Engineer: The target is large ribosomal subunit protein uL10, from bacteria.

Target sequence: MKTRLQKKETVKNLKDKLSKSDIVVFSTFARAGEKGLSVAQMSELKKLVKQIGAEYFIAKKTLINVALKEFKKEGVNVYSMDGSMGLTFSDGDSYAIAKKLYEFAKKNPALRFFGALYENNFLNKENFLEMAKMPSRETLIARLLGMMKYPISGLAITINEISKKKATV

Starting binder: DPLARKLLRIYKKQARKLVKEDKEQATKMYIIARLLVISLEETPGRSKQDKKLLKLFKKMAKFGKRILKAAQ

In silico complex, binder last:
């Protein structure tokens, strides 16, 4: 009874956090056969995210999966995510928290990312990291035009002309 | 601006296609538009062309957000 109540409370808490968050970042802090984040590193992570209005929350994958299904989020498979699971919930600047998490992970490689729910869309690892790294403007424009299937001939010249032209008074 | 209108029209056509065919790529294209807005908003002393680009990418991001929300 007590364990069932604790699980029910955790699922309710997860659903509430999912509903209030603009971004939810999925990460592992410990994989089998590897050292995880130390107690000190975990404390630093929790403090870092709290300073910018976010929360790092650890839960079993089974409870996270229940919460995601009840929140009607399809296409997120937490069981394919290796290791112990932690979620970063934020209703603030999603790009700032992504950048802060990435910078922390560079110094603390035991923290690894699987992706994020951003505005109710799942970002895979690659797209989350692109968000967190913030590639150069020129790189972003080239990728955007490429995805639009815009003719590539003259692309570098066009980008330079558009992004570097100075307003004339 | 004729170039901006052309680019927006092409963006919208491709975004509609990707939402149907590859929602992950549609999401990527939206994120890139949002990153471009952020990059330009962080640029002090924006040129006239930077302001035009910012307006264009804001329209792209707004459309991308709307169509992804409607598809879910």
């Amino acid at each position: 009874m007590k364990t069932r109540l604790q699980k029910k409370e955790t699922v309710k808490n997860l659903k509430d956090k999912l509903s209030k968050s603009d971004i939810v970042v999925f990460s592992t802090f410990a994989r089998a056969g590897e050292k995880g984040l130390s107690v000190a590193q975990m404390s630093e992570l929790k403090k870092l995210v709290k300073q910018i209005g976010a929360e790092y929350f650890i839960a079993k994958k089974t409870l996270i999966n229940v919460a995601l299904k009840e929140f009607k989020k399809e296409g997120v498979n937490v069981y394919s995510m290796d290791g112990s699971m932690g979620l970063t919930f934020s209703d603030g600047d999603s790009y700032a928290i992504a950048k802060k998490l990435y910078e922390f992970a560079k110094k603390n490689p035991a923290l690894r990312f699987f992706g994020a729910l951003y505005e109710n869309n799942f970002l895979n690892k690659e797209n989350f990291l692109e968000m967190a790294k913030m590639p150069s403007r020129e790189t972003l424009i080239a990728r955007l035009l490429g995805m639009m299937k815009y003719p590539i001939s003259g692309l570098a010249i066009t980008i330079n002309e558009i992004s570097k032209k100075k307003a004339t008074v | 601006d004729p170039l901006a209108r052309k680019l927006l029209r092409i963006y919208k056509k491709q975004a509609r296609k990707l939402v149907k065919e590859d929602k992950e790529q549609a999401t990527k294209m939206y994120i890139i538009a949002r990153l471009l807005v952020i990059s330009l908003e962080e640029t002090p002393g924006r040129s006239k062309q930077d302001k035009k680009l910012l307006k264009l990418f804001k329209k792209m991001a707004k459309f991308g957000k709307r169509i992804l929300k409607a598809a879910q």

Analyst: All structures and changes in binding discussed here are computed predictions, not measurements.

Engineer: Could changing the binder's glutamine 14 to arginine give it a tighter hold on the target?

Analyst: No, the predicted hold stays similar. Both side chains, in the first helix, hydrogen-bond to the target's Met147 backbone and rest against Met148. Arginine also reaches the target's Lys149, where like charges may cancel the benefit.

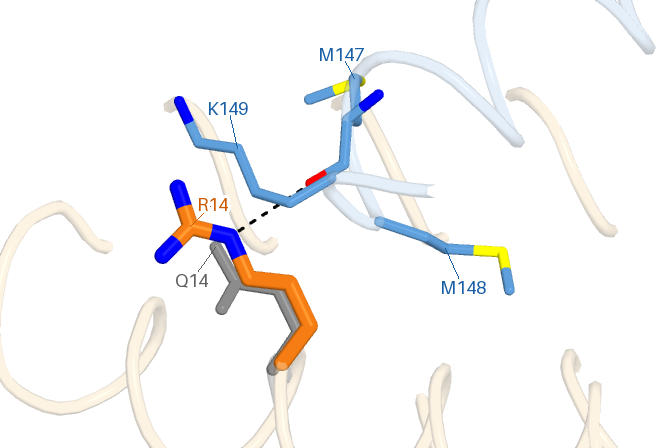
Binder glutamine 14 to arginine beside target Met147, Met148 and Lys149, with the old side chain gray, the new one orange and target residues blue. Here and below, any dashes link polar atoms that lie close in one sampled model; the text goes by what most predictions agree on, which may be fewer bonds.

Engineer: Is the methionine 29 to phenylalanine variant a poorer binder than the best design so far?

Analyst: No, it is predicted to be equivalent. This second-helix position keeps the target's Leu144 and Met147 and adds Met148. The binder's Met60 loses Met148, however, so the ring may simply trade one hydrophobic contact for another.

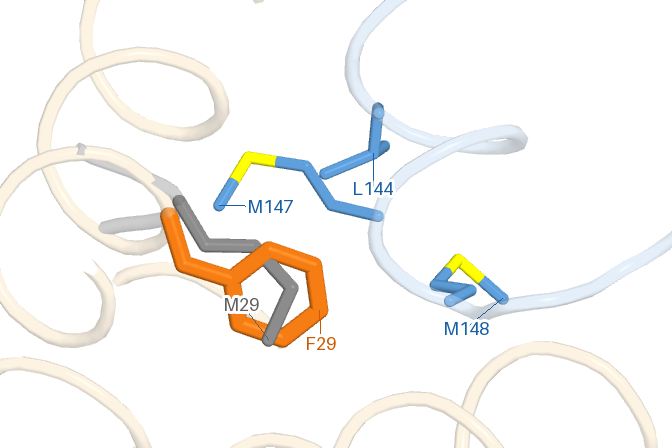
Binder methionine 29 to phenylalanine, with target Leu144, Met147 and Met148.

Engineer: Does leucine 7 to tryptophan, with glutamine 49 to aspartate, weaken or strengthen the association?

Analyst: Neither, in the model. In the first helix, Trp7 exchanges the target's Met148 and Tyr150 for Leu145. In the third, Asp49 gives up a faint contact with the target's Ile162. The starting design stays.

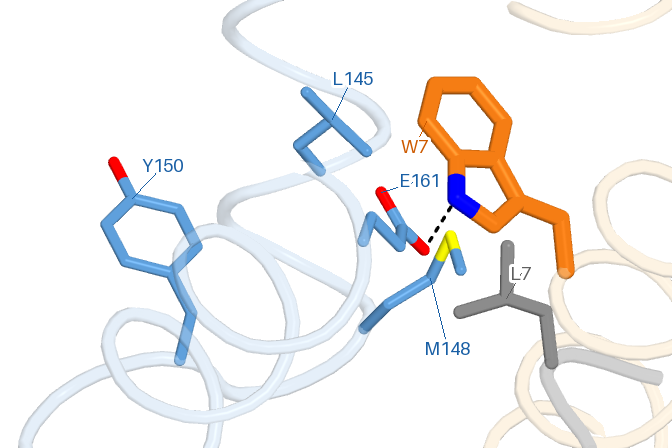
Binder leucine 7 to tryptophan, with target Leu145, Met148 and Tyr150.

Engineer: Could isoleucine 38 to methionine, with glutamine 49 to lysine, tighten the hold?

Analyst: No, the predicted hold is looser. In the second helix, Ile38 lies against the target's Tyr95 and Met134, while methionine keeps only Tyr95. Lys49 moves to the target's Ser163. The lost hydrophobic contact is a plausible cause, though neither replacement appears alone.

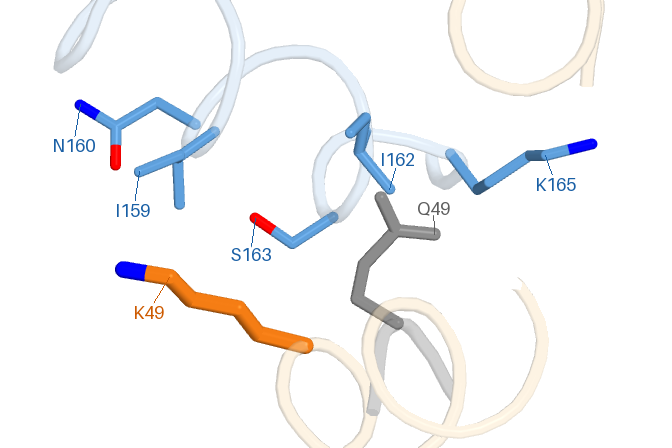
Binder glutamine 49 to lysine, with target Ile162, Ser163 and Lys165.

Engineer: Is the variant with lysine 48 to leucine and lysine 65 to arginine a poorer binder?

Analyst: No, it is computed to be equivalent. Both sit in the third helix, where position 48 makes no lasting contact either way. Arg65 loses the salt bridge to the target's Glu119, perhaps offset by new contacts from the binder's Glu24 and Ile31.

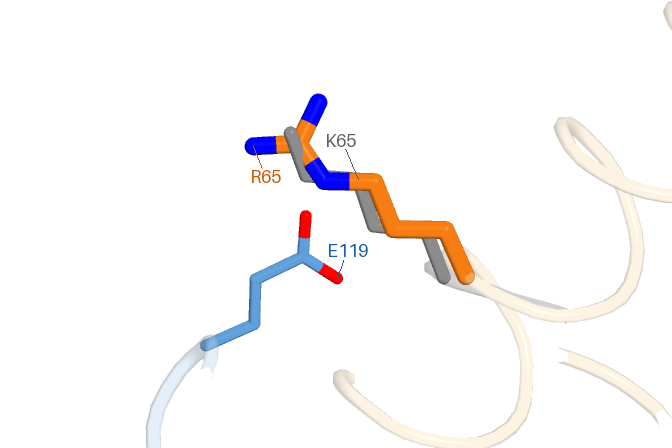
Binder lysine 65 to arginine, with target Glu119.

Engineer: Does glutamine 49 to asparagine weaken or strengthen the association?

Analyst: It is predicted to do neither. Glutamine only grazes the target's Ile162, and asparagine grazes Ile162 and Lys165. This peripheral position seems to contribute little.

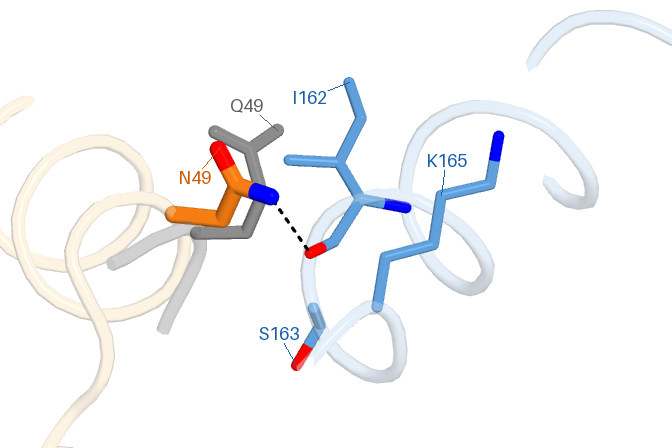
Binder glutamine 49 to asparagine, with target Ile162, Ser163 and Lys165.

Engineer: Could isoleucine 32 to threonine, with leucine 35 to glycine, tighten the hold?

Analyst: No, the modelled hold is far looser. Midway along the second helix, Leu35 nestles among the target's Tyr95, Glu130, Met131, Met134 and Leu140, whereas glycine merely brushes Tyr95 and Leu140. Thr32 keeps the target's Leu140 and Leu144 and adds Arg143. Glycine probably leaves a cavity and destabilizes the helix, but the more polar threonine may share the blame.

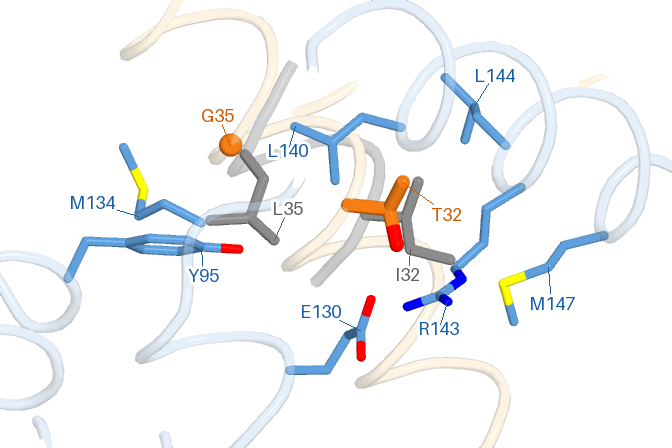
Binder isoleucine 32 to threonine and leucine 35 to glycine, with target Tyr95, Met134, Leu140 and Leu144.

Engineer: Is the variant with methionine 29 to glutamine and glutamine 72 to phenylalanine a poorer binder?

Analyst: No, its predicted binding is equivalent. Gln29 keeps the target's Met147 but loses Leu144, and at the binder's tail Phe72 drops fleeting contacts with the target's Lys73 and Asn120. Gains and losses elsewhere may balance out.

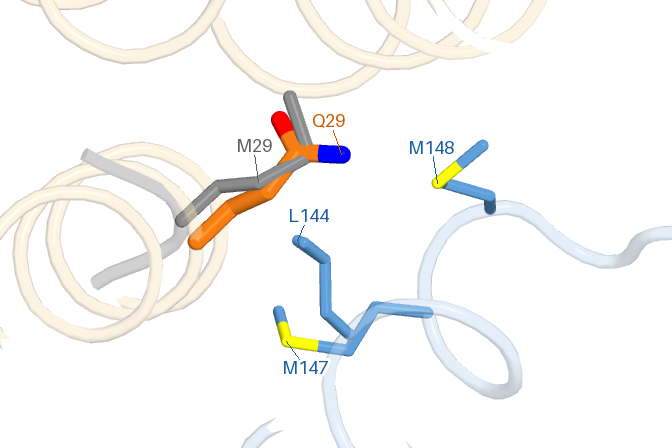
Binder methionine 29 to glutamine, with target Leu144, Met147 and Met148.

Engineer: Does arginine 34 to proline weaken or strengthen the association?

Analyst: It greatly weakens the predicted association. Both residues touch the target's Tyr95, but proline lacks the backbone hydrogen a helix needs and probably distorts the second helix. Consistent with that, the binder's Tyr30 loses its hydrogen bond and packing with the target's Glu119.

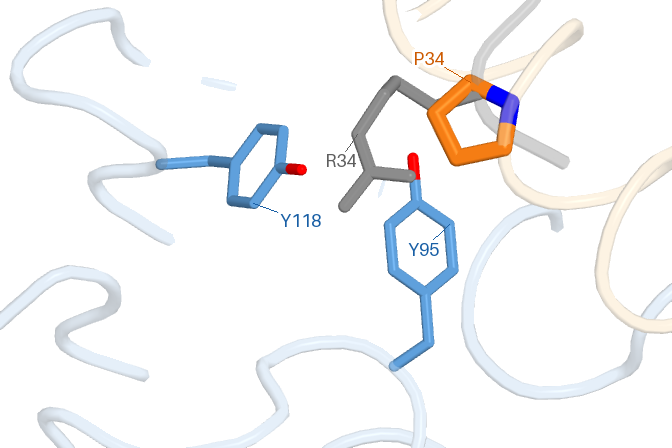
Binder arginine 34 to proline, with target Tyr95 and Tyr118.

Engineer: Could isoleucine 32 to tyrosine, with leucine 35 to methionine, tighten the hold?

Analyst: Yes, the predicted hold is tighter, making this the best design so far. Tyr32 retains the target's Leu140 and Leu144, extends to Arg143 and Met147, and hydrogen-bonds to Glu130. Met35 gives up Glu130 but keeps its other neighbours. A ring with a polar tip seems suited to this partly oily, partly charged surface, though the replacements cannot be credited separately.

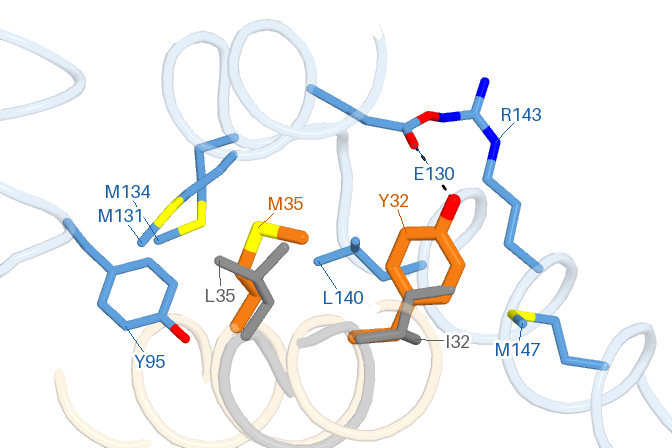
Binder isoleucine 32 to tyrosine and leucine 35 to methionine, with target Tyr95, Glu130, Met131, Leu140 and Arg143.

Engineer: Is the variant with glutamate 24 to lysine and methionine 29 to isoleucine poorer than that design?

Analyst: Yes, it is predicted to bind far more poorly. Early in the second helix, Glu24 hydrogen-bonds to the target's Asn124, while lysine only skims Asn127. Ile29 loses the target's Met148. Position 29's earlier tolerance points toward the charge reversal, but isoleucine's branched shape could also matter.

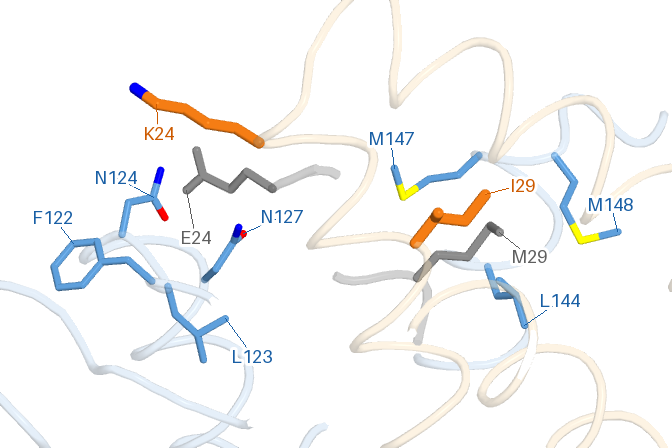
Binder glutamate 24 to lysine and methionine 29 to isoleucine, with target Asn124, Asn127 and Met148.

Engineer: Does lysine 28 to leucine weaken or strengthen the association?

Analyst: It strengthens the computed association and is carried forward. Both second-helix side chains lie against the target's Asn127 and Met147, where an uncharged one may be easier to bury. The binder's Glu24 also gains the target's Phe122, Leu123 and a hydrogen bond to Asn127, although the binder's polar links to target Glu119 disappear.

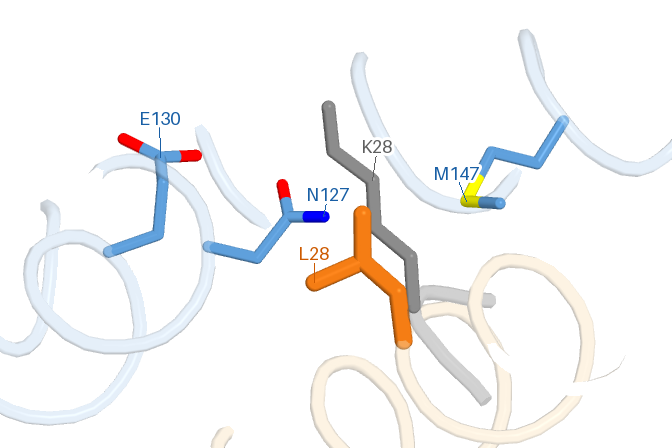
Binder lysine 28 to leucine, with target Asn127, Glu130 and Met147.

Engineer: Could methionine 35 to tyrosine tighten the hold?

Analyst: No, the predicted hold is much looser. Tyrosine gains a hydrogen bond to the target's Met131 backbone but loses Met134. The binder's Arg34 also loses target Tyr95, and its Ile38 loses target Met134. The rigid ring seems too bulky for this pocket, pushing its neighbours away.

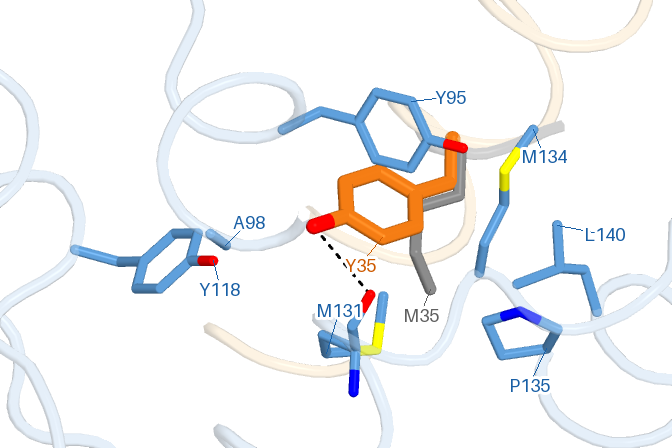
Binder methionine 35 to tyrosine, with target Tyr95, Met131, Met134 and Leu140.

Engineer: Is glutamine 14 to arginine, made on the best design so far, a poorer binder?

Analyst: No, the prediction is again equivalent. Arginine keeps the hydrogen bond to the target's Met147 backbone and approaches the like-charged Lys149. The salt bridge from binder Lys65 to target Glu119 returns without evident benefit, and Gln14 stays.

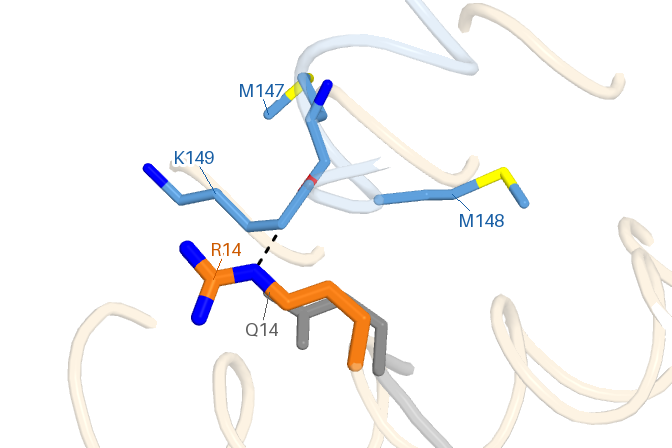
Binder glutamine 14 to arginine, with target Met147, Met148 and Lys149.

Engineer: Does leucine 28 to methionine, with isoleucine 31 to valine, weaken or strengthen the association?

Analyst: It strengthens the predicted association, and both are kept. Met28 stays against the target's Asn127 and trades Met147 for Leu123. One helical turn along, the smaller Val31 releases Leu123 while keeping the target's Tyr118 and Met131. Valine may make room for methionine, but their separate effects are unknown.

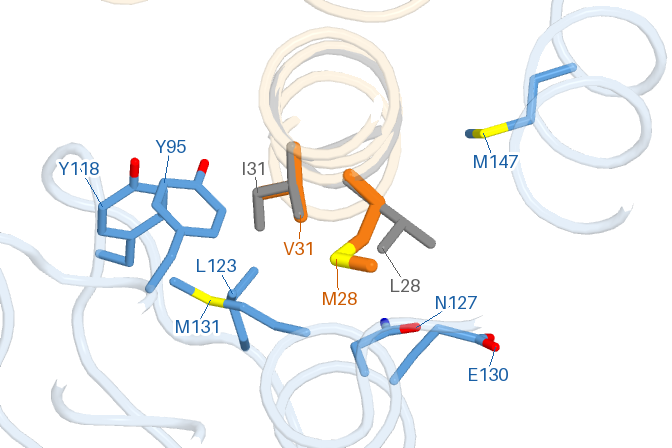
Binder leucine 28 to methionine and isoleucine 31 to valine, with target Tyr118, Leu123, Asn127 and Met131.

Engineer: Which design is best overall?

Analyst: That last variant, carrying Met28, Val31, Tyr32 and Met35. It is predicted to bind far better than the start, with a confidently modelled interface.

Final binder: DPLARKLLRIYKKQARKLVKEDKEQATMMYVYARMLVISLEETPGRSKQDKKLLKLFKKMAKFGKRILKAAQ

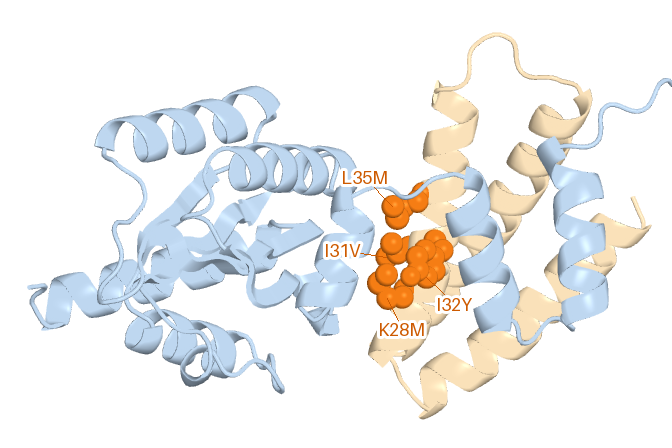
The final complex, with the target pale blue, the binder pale orange and side chains that differ from the start as orange spheres.

Engineer: What does this target want from a binder?

Analyst: The predictions favor an unbroken second helix with a closely fitted hydrophobic face. That means a flexible, medium-sized side chain at 35 among the target's Tyr95, Met131, Met134 and Leu140, with isoleucine at 38 alongside. They favor tyrosine at 32 reaching target Glu130, a nonpolar residue at 28, and valine at 31 when 28 is methionine.

Around that core, the binder's Glu24 hydrogen-bonds to target Asn124 and Asn127, while its Ser39, Thr43 and Asp50 engage target Arg137. Its Leu7, Ile10 and Tyr11 cover the hydrophobic patch around target Met148. Changes tried at binder positions 7, 14, 48, 65 and 72 offer no predicted gain.

The predictions argue against proline at 34 and tyrosine at 35. Glycine at 35, lysine at 24 and methionine at 38 also look risky, though each appears only alongside another replacement.